# A minibinder for the strand edge of a Chloroflexota PAS domain

A phenylalanine marked this site, sitting on one of the target's strands among leucine, valine and isoleucine side chains. The target was a PAS fold-4 domain-containing protein from a Chloroflexota bacterium, and the binder was a 64-residue miniprotein. All structures and binding changes described here were computed, and none was measured.

Target sequence: MITPVDKELEAWVHAHVVKKQNIAYALVDEQLRILASNEALPQWAVGSSNNIIEQSLLELFPELIGVEDILRQLARDPDLPFVLPQIQRSLPDGATRYFNLEIEPLPQFGHVLLVIITDVTTQTHLEQQLQQQQHELSLQDGTKLSGPPMRPDI

Starting binder: SEYSKGYRQLIEDAKEKDDSDDFIIVNGKEYRLVRAFDTNGYRVERYLNRDRDRLRFIVIPLPQ

Predicted structure:
Amino acid sequence: MITPVDKELEAWVHAHVVKKQNIAYALVDEQLRILASNEALPQWAVGSSNNIIEQSLLELFPELIGVEDILRQLARDPDLPFVLPQIQRSLPDGATRYFNLEIEPLPQFGHVLLVIITDVTTQTHLEQQLQQQQHELSLQDGTKLSGPPMRPDI
Amino acid sequence: SEYSKGYRQLIEDAKEKDDSDDFIIVNGKEYRLVRAFDTNGYRVERYLNRDRDRLRFIVIPLPQ
């Protein structure tokens, strides 16, 4: 007879797997205040303080300014997740990070939203390297795949 | 299959501003600037792709 996994071990395993995958999450209420988060969430917040509980999601993720009524409606009238892919964050040291932000309703738990953040920096860099390689091959062929000028700071 | 009503509303709003000359190239695709603002020491930029079905967001610190 195999021994069932107790709830404490199961919870530890879930948190460990989430941490190993570099996944951040927050639970927010319909006023978009943070109710709970894991330890990875503050790294993605702008201007973060020591304690993000009770702070507005908009203060941490200003990309969402102007989306407030859409998110409040999502909490009240559930629909497909709201997704912002490949959000770019420029760091003070000049490095660039990218993340996907997904917000989904949890209607079984009331008017609350689950915010999920996935680090996609490596995938984004690989996509950019592939695009650069395609561009260089086009220049070798003399093919004119003229696009608008590239901006150096992006 | 794909996007919530809210995301589609953001796309429609962005289409009304899709005449800017400011753009970036992401993965060989043009994205045009449709909204920008500063808040709490950060610049936030929103872009719409050429096919007008996808948004991109950039947040840049404004050290000062």
């Amino acid at each position: 007879m195999i021994t069932p996994v107790d709830k404490e071990l199961e919870a530890w395993v879930h948190a460990h797997v989430v941490k190993k995958q570099n996944i951040a999450y927050a639970l927010v209420d319909e006023q978009l205040r943070i109710l709970a988060s894991n330890e990875a969430l503050p790294q993605w917040a702008v201007g973060s303080s020591n304690n993000i509980i009770e702070q507005s999601l908009l203060e941490l993720f200003p990309e969402l300014i102007g989306v407030e009524d859409i998110l409040r409606q999502l909490a009240r009238d559930p629909d497909l997740p709201f997704v912002l892919p490949q959000i770019q964050r420029s760091l003070p040291d000049g490095a660039t990070r990218y993340f996907n932000l997904e917000i989904e309703p949890l209607p079984q738990f009331g008017h609350v939203l689950l915010v999920i953040i996935t680090d996609v920096t490596t995938q984004t860099h690989l996509e950019q390297q592939l695009q650069q390689q395609q561009h260089e091959l086009s220049l070798q062929d003399g093919t004119k795949l003229s696009g608008p000028p590239m901006r150096p700071d992006i | 299959s794909e996007y919530s009503k809210g995301y589609r509303q953001l796309i429609e709003d962005a289409k009304e501003k899709d005449d800017s000359d400011d753009f970036i190239i992401v993965n060989g695709k043009e994205y045009r600037l449709v909204r920008a603002f500063d808040t709490n020491g950060y610049r936030v930029e929103r872009y719409l792709n050429r096919d007008r079905d996808r948004l991109r967001f950039i947040v840049i610190p404004l050290p000062q």

In the starting model, the binder's helix lay against that phenylalanine, the target's F82. The binder's fourth strand paired with the target's backbone at Q88 and S90, while its sheet covered the target's P62, E63 and I65. Each mutant was made from the best design so far, called the reference, and compared with it. Substituted positions always belong to the binder.

## The strand pairing and its surroundings

The first mutant combined E to R at position 2, G to K at 6, N to Q at 27 and F to V at 57, and was predicted to be very harmful. It could not be placed reliably on the target. F57 had rested on the target's E63, L84 and I87 while its backbone paired with Q88. Valine may have been too small for that space, although any of the substitutions could have contributed.

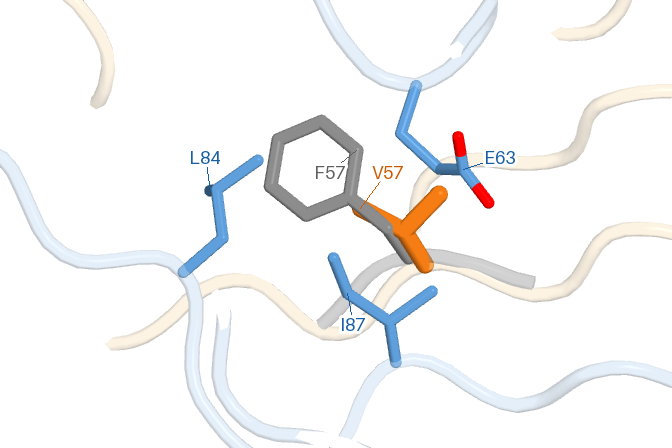
F to V at position 57 beside the target's E63, L84 and I87, with the old side chain gray, the new one orange and target residues blue. Throughout, dashed lines are the polar contacts of just the one model drawn; the text follows the consensus of the predictions, so the two can differ.

With S to T at position 4, I to E at 24, G to T at 28 and V to M at 44, the next mutant was expected to be a much weaker binder. No dependable complex emerged. The old residues had contacted the target's L80, R151, Q131 and P62, respectively. Glycine allows backbone angles that threonine resists, so the loop at 28 was one possible source of trouble.

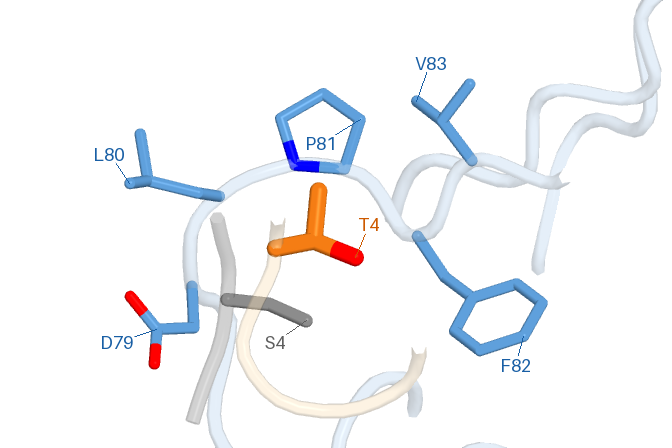
S to T at position 4, near the target's L80, P81 and F82.

A lone substitution, Y to F at position 47, was predicted to impair binding severely. The tyrosine had formed a hydrogen bond with R151 in the target's tail, and the mutant had no trustworthy binding mode. Phenylalanine keeps the ring and lacks only the hydroxyl, which suggested that this polar group mattered in the starting design.

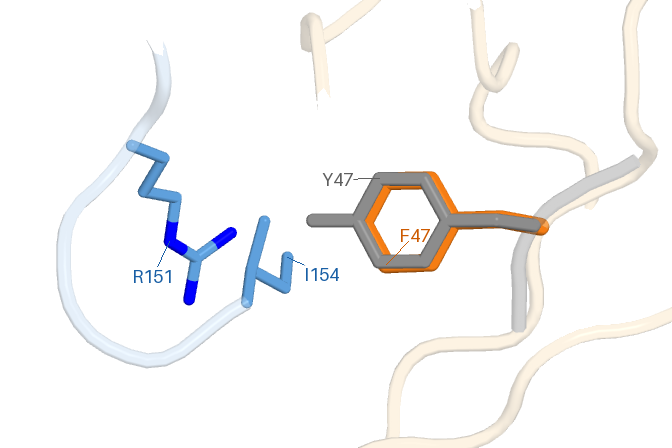
Y to F at position 47, with the target's R151 and I154.

Y to P at position 7, T to I at 39, E to D at 45 and I to F at 58 together gave a design expected to bind far more weakly. Its position on the target was uncertain. Y7 had lain against the target's F82 and L84, and proline both removes that ring and tends to disrupt a helix. It was a plausible culprit, though never tested alone.

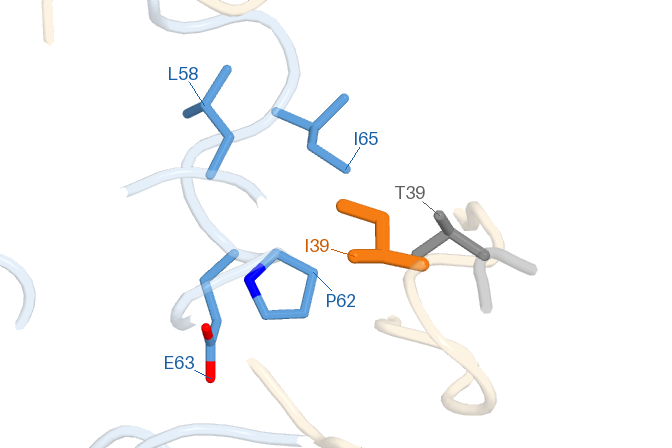
T to I at position 39 near the target's P62 and I65, with the mutant laid onto the earlier design's pose.

## The rim of the interface

The combination of D to Y at position 22, E to M at 30, R to W at 56 and I to S at 58 was predicted to be harmful. The binder shifted, and Y22 gained contacts along the target's tail from P149 to P152. However, W56 merely leaned on the target's Q86, where arginine had made a hydrogen bond. M30 lost the target's P148, and S58 lost Q88 and I154. The new tail contacts apparently did not compensate.

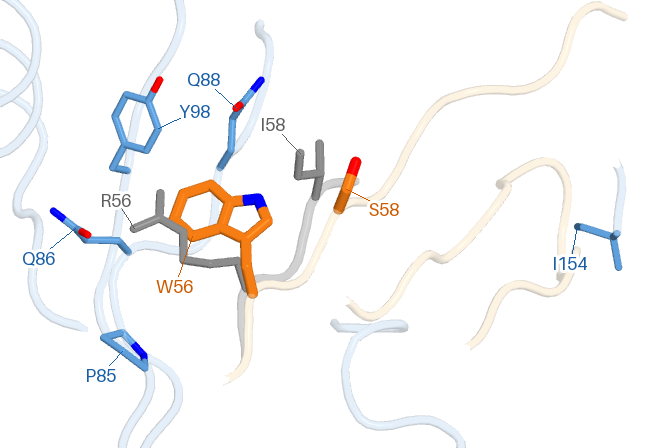
R to W at position 56 and I to S at 58, with the target's Q86, Q88 and I154.

Another mutant carried E to H at position 2, S to I at 4, R to I at 46 and I to Q at 58. It was expected to be a weaker binder, and it docked differently. Positions 2 and 4, previously beside the target's L80, now made backbone hydrogen bonds to its Q73, and I4 rested on its R76. Neither I46 nor Q58 held a steady contact, so these gains came with a rearranged interface.

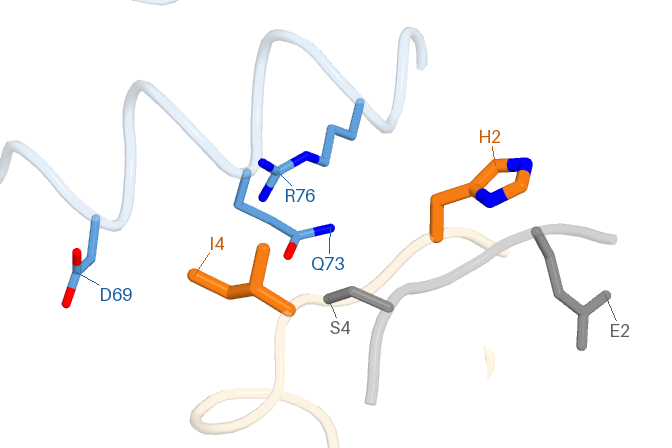
S to I at position 4 and E to H at 2 near the target's Q73 and R76, with the old binder laid onto the new pose.

Substituting E to I at position 2, K to M at 5, N to L at 27 and F to L at 37 was predicted to impair binding. M5 kept a backbone hydrogen bond to the target's D79 but, being uncharged, lost the salt bridge to D77. L27 traded a hydrogen bond to the target's E127 for packing, and L37 stayed on its I65. The binder's F57 also lost its backbone pairing with Q88, so the cost may have spread beyond the substituted positions.

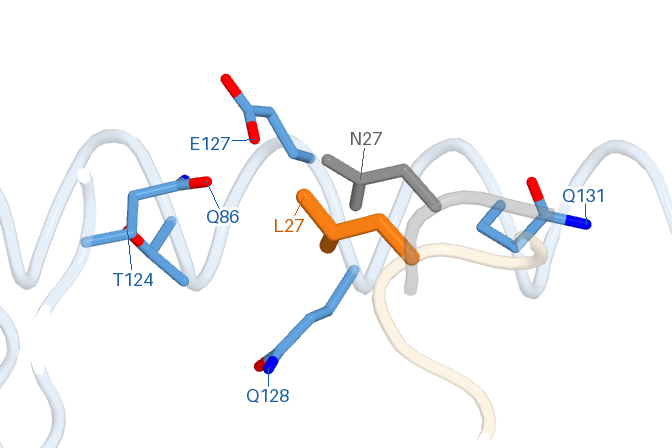
N to L at position 27, beside the target's E127, Q128 and Q131.

## The binder's first and fourth strands

Y to L at position 47, F to M at 57, V to W at 59 and I to M at 60 were jointly predicted to be highly harmful. The mutant found no convincing placement. V59 had sat against the target's P62, E63 and R89, where tryptophan may have crowded the strand pairing. The hydroxyl at 47 was also gone, a loss that had been enough by itself.

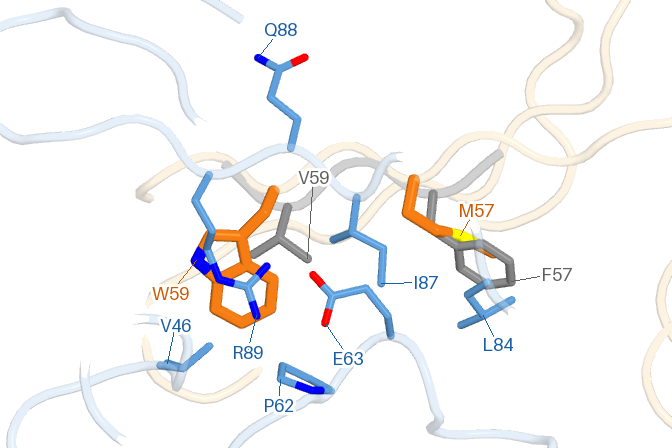
V to W at position 59 and F to M at 57, among the target's P62, E63, L84, I87 and R89.

Next came F to H at position 23, G to P at 28, F to Y at 57 and I to W at 58, which were predicted to impair binding greatly. The modelled complex was unreliable. The substitutions put a hydroxyl near the target's nonpolar L84 and I87, added bulk beside its Q88 and stiffened a binder loop, but their effects could not be separated.

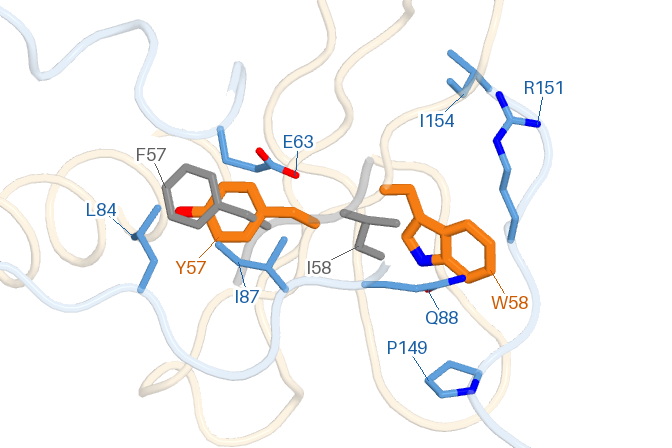
F to Y at position 57 and I to W at 58, with the target's L84, I87, Q88 and I154.

A far weaker binder was expected from I to E at position 25, F to I at 37, R to I at 46 and I to N at 58. In a shifted complex, E25 lost the target's P148 and M150, nonpolar partners poorly suited to a charge. I37 only grazed the target's I65, and N58 scarcely reached its Q88. The binder's helix gained some contacts, but its L10 left the target's I70. The starting design remained the reference.

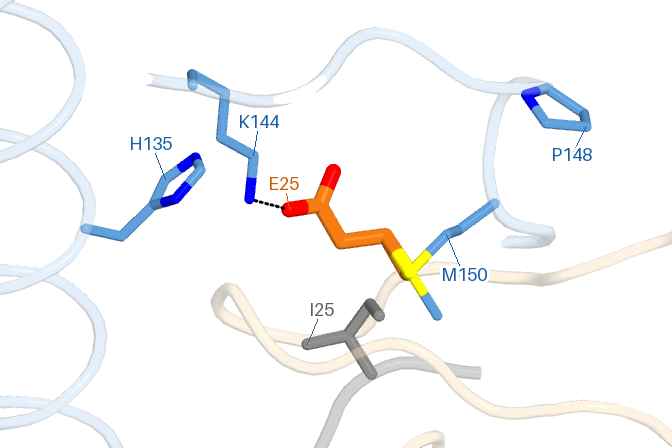
I to E at position 25, near the target's P148 and M150.

## The loop at position 27 and the helix

On its own, N to G at position 27 was predicted to be helpful, and this mutant became the reference. Asparagine had formed a hydrogen bond with the target's E127, whereas glycine only brushed Q128, Q131 and Q132. The binder's F23 and I25 also lost packing on the target's tail. These losses did not explain the gain, which perhaps came from a more relaxed loop.

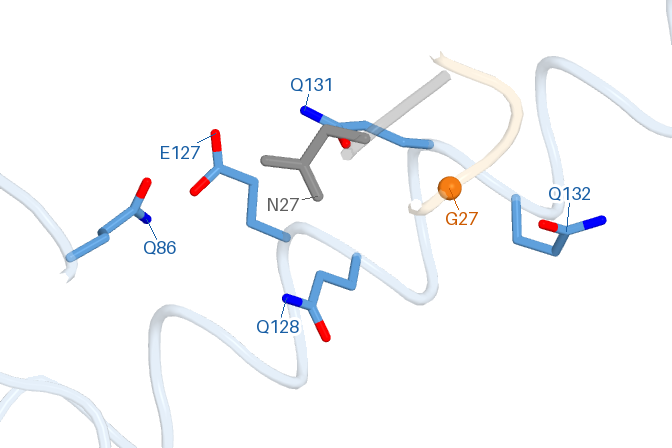
N to G at position 27, with the target's E127, Q128, Q131 and Q132.

Adding S to Q at position 1, K to R at 5, G to A at 6 and V to L at 59 was predicted to improve binding, and all four were carried forward. The reference's K5 had contacted only D79 on the target, while the broader charged group of R5 formed salt bridges with both D77 and D79. A6, a better helix former than glycine, settled against the target's F82. L59 reached its P62 while preserving the strand pairing, and Q1 made no lasting contact. The credit belonged to the set.

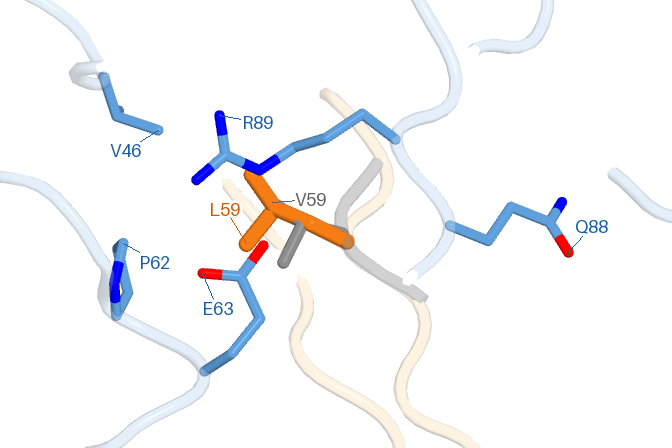
V to L at position 59, among the target's P62, E63, Q88 and R89.

The mutant with S to F at position 4, A to Y at 6, R to V at 35 and V to N at 44 was expected to be a much weaker binder. No reliable arrangement was found. Two large rings replaced small residues facing the target's L80 and F82, possibly overfilling that space. Valine also could not reproduce R35's hydrogen bond to the target's I65 backbone, and asparagine put a polar group where V44 had met P62.

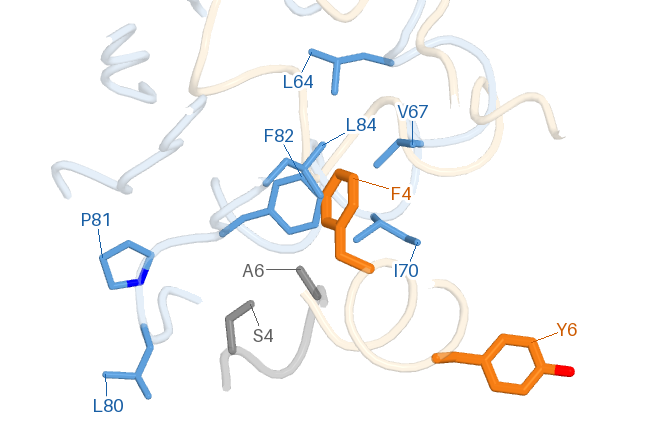
A to Y at position 6 and S to F at 4 near the target's L80 and F82, with the mutant laid onto the earlier design's pose.

## The sheet around the target's P62

G to Q at position 27, T to V at 39, N to K at 40 and I to K at 60 yielded a design expected to be a stronger binder, which became the reference. Q27 rested on the target's Q131, which glycine had hardly reached, and nonpolar V39 firmed up a faint contact with its P62. K40 formed a salt bridge with the target's E59 where asparagine had had no partner. Position 60 stayed marginal, and the binder's R5 lost its bridge to D79. Q27 had also appeared in the first mutant, so its worth could not be judged apart from its companions.

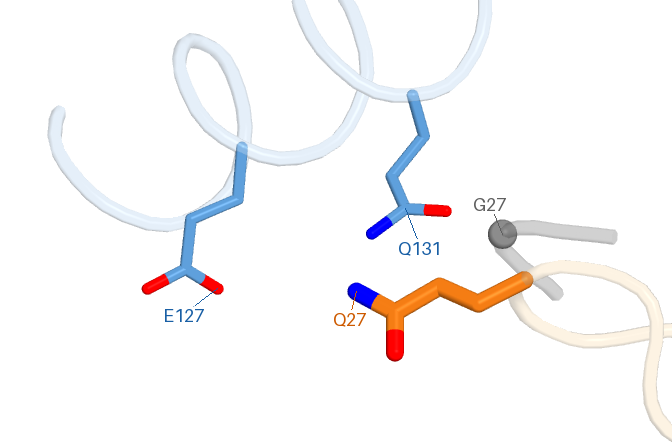
G to Q at position 27, beside the target's E127 and Q131.

Together, I to V at position 11, Q to N at 27, R to K at 52 and L to V at 59 were predicted to be very harmful. Positions 11 and 52 had no steady target contact before or after. N27 made a backbone hydrogen bond to the target's Q131 in place of packing, and V59 kept the strand pairing but lost its P62. Both reversals undid parts of earlier gains, though the modest contact changes hardly explained so large a drop.

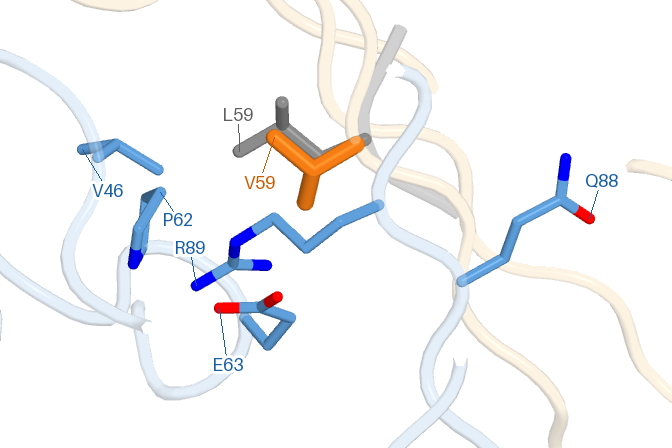
L to V at position 59, with the target's P62, E63 and R89.

The single substitution Y to R at position 42 was predicted to impair binding and was not kept. Both side chains lay against the target's V46, and the binder even gained polar contacts from R5 to D79 and from R46 to the E63 backbone. The contacts did not account for the result, but a flat ring may have covered the valine better than a flexible, charged chain.

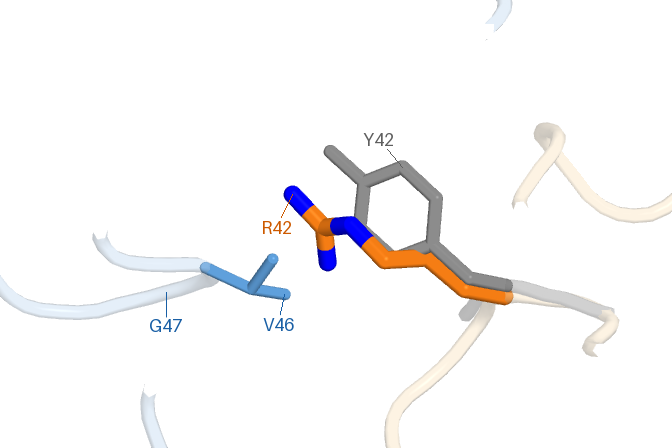
Y to R at position 42, next to the target's V46 and G47.

## What the target wants

The best design was the reference established by the fourteenth mutant. It had a confidently modelled interface and was expected to be a much stronger binder than the start.

Final binder: QEYSRAYRQLIEDAKEKDDSDDFIIVQGKEYRLVRAFDVKGYRVERYLNRDRDRLRFILKPLPQ

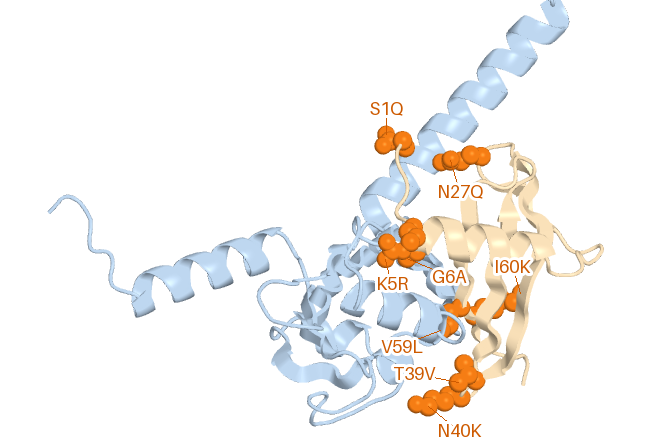
The final complex, with the target pale blue, the binder pale orange and side chains that differ from the start as orange spheres.

The predictions favored an intact fourth strand paired with the target's Q88 and S90, with F57 over L84 and I87, I58 on Q88, and a leucine at 59 reaching P62. In the binder's helix, they favored small A6, aromatic Y7 and nonpolar L10 around the target's F82. The binder's F37, V39, Y42 and V44 covered the target's I65, P62 and V46, while its R35 and R46 bonded to the I65 backbone. At the rim, positive side chains at 5 and 40 suited the target's D77 and E59, and glycine or glutamine was preferred to asparagine at 27.

Single substitutions argued against arginine at 42 and against removing the hydroxyl at 47, although that hydroxyl's bond to the target's R151 was not among the final contacts. With less certainty, since they came in groups, the predictions also disfavored proline in the helix, large rings at 4, 6 or 59, and replacing G28, F57 or I58.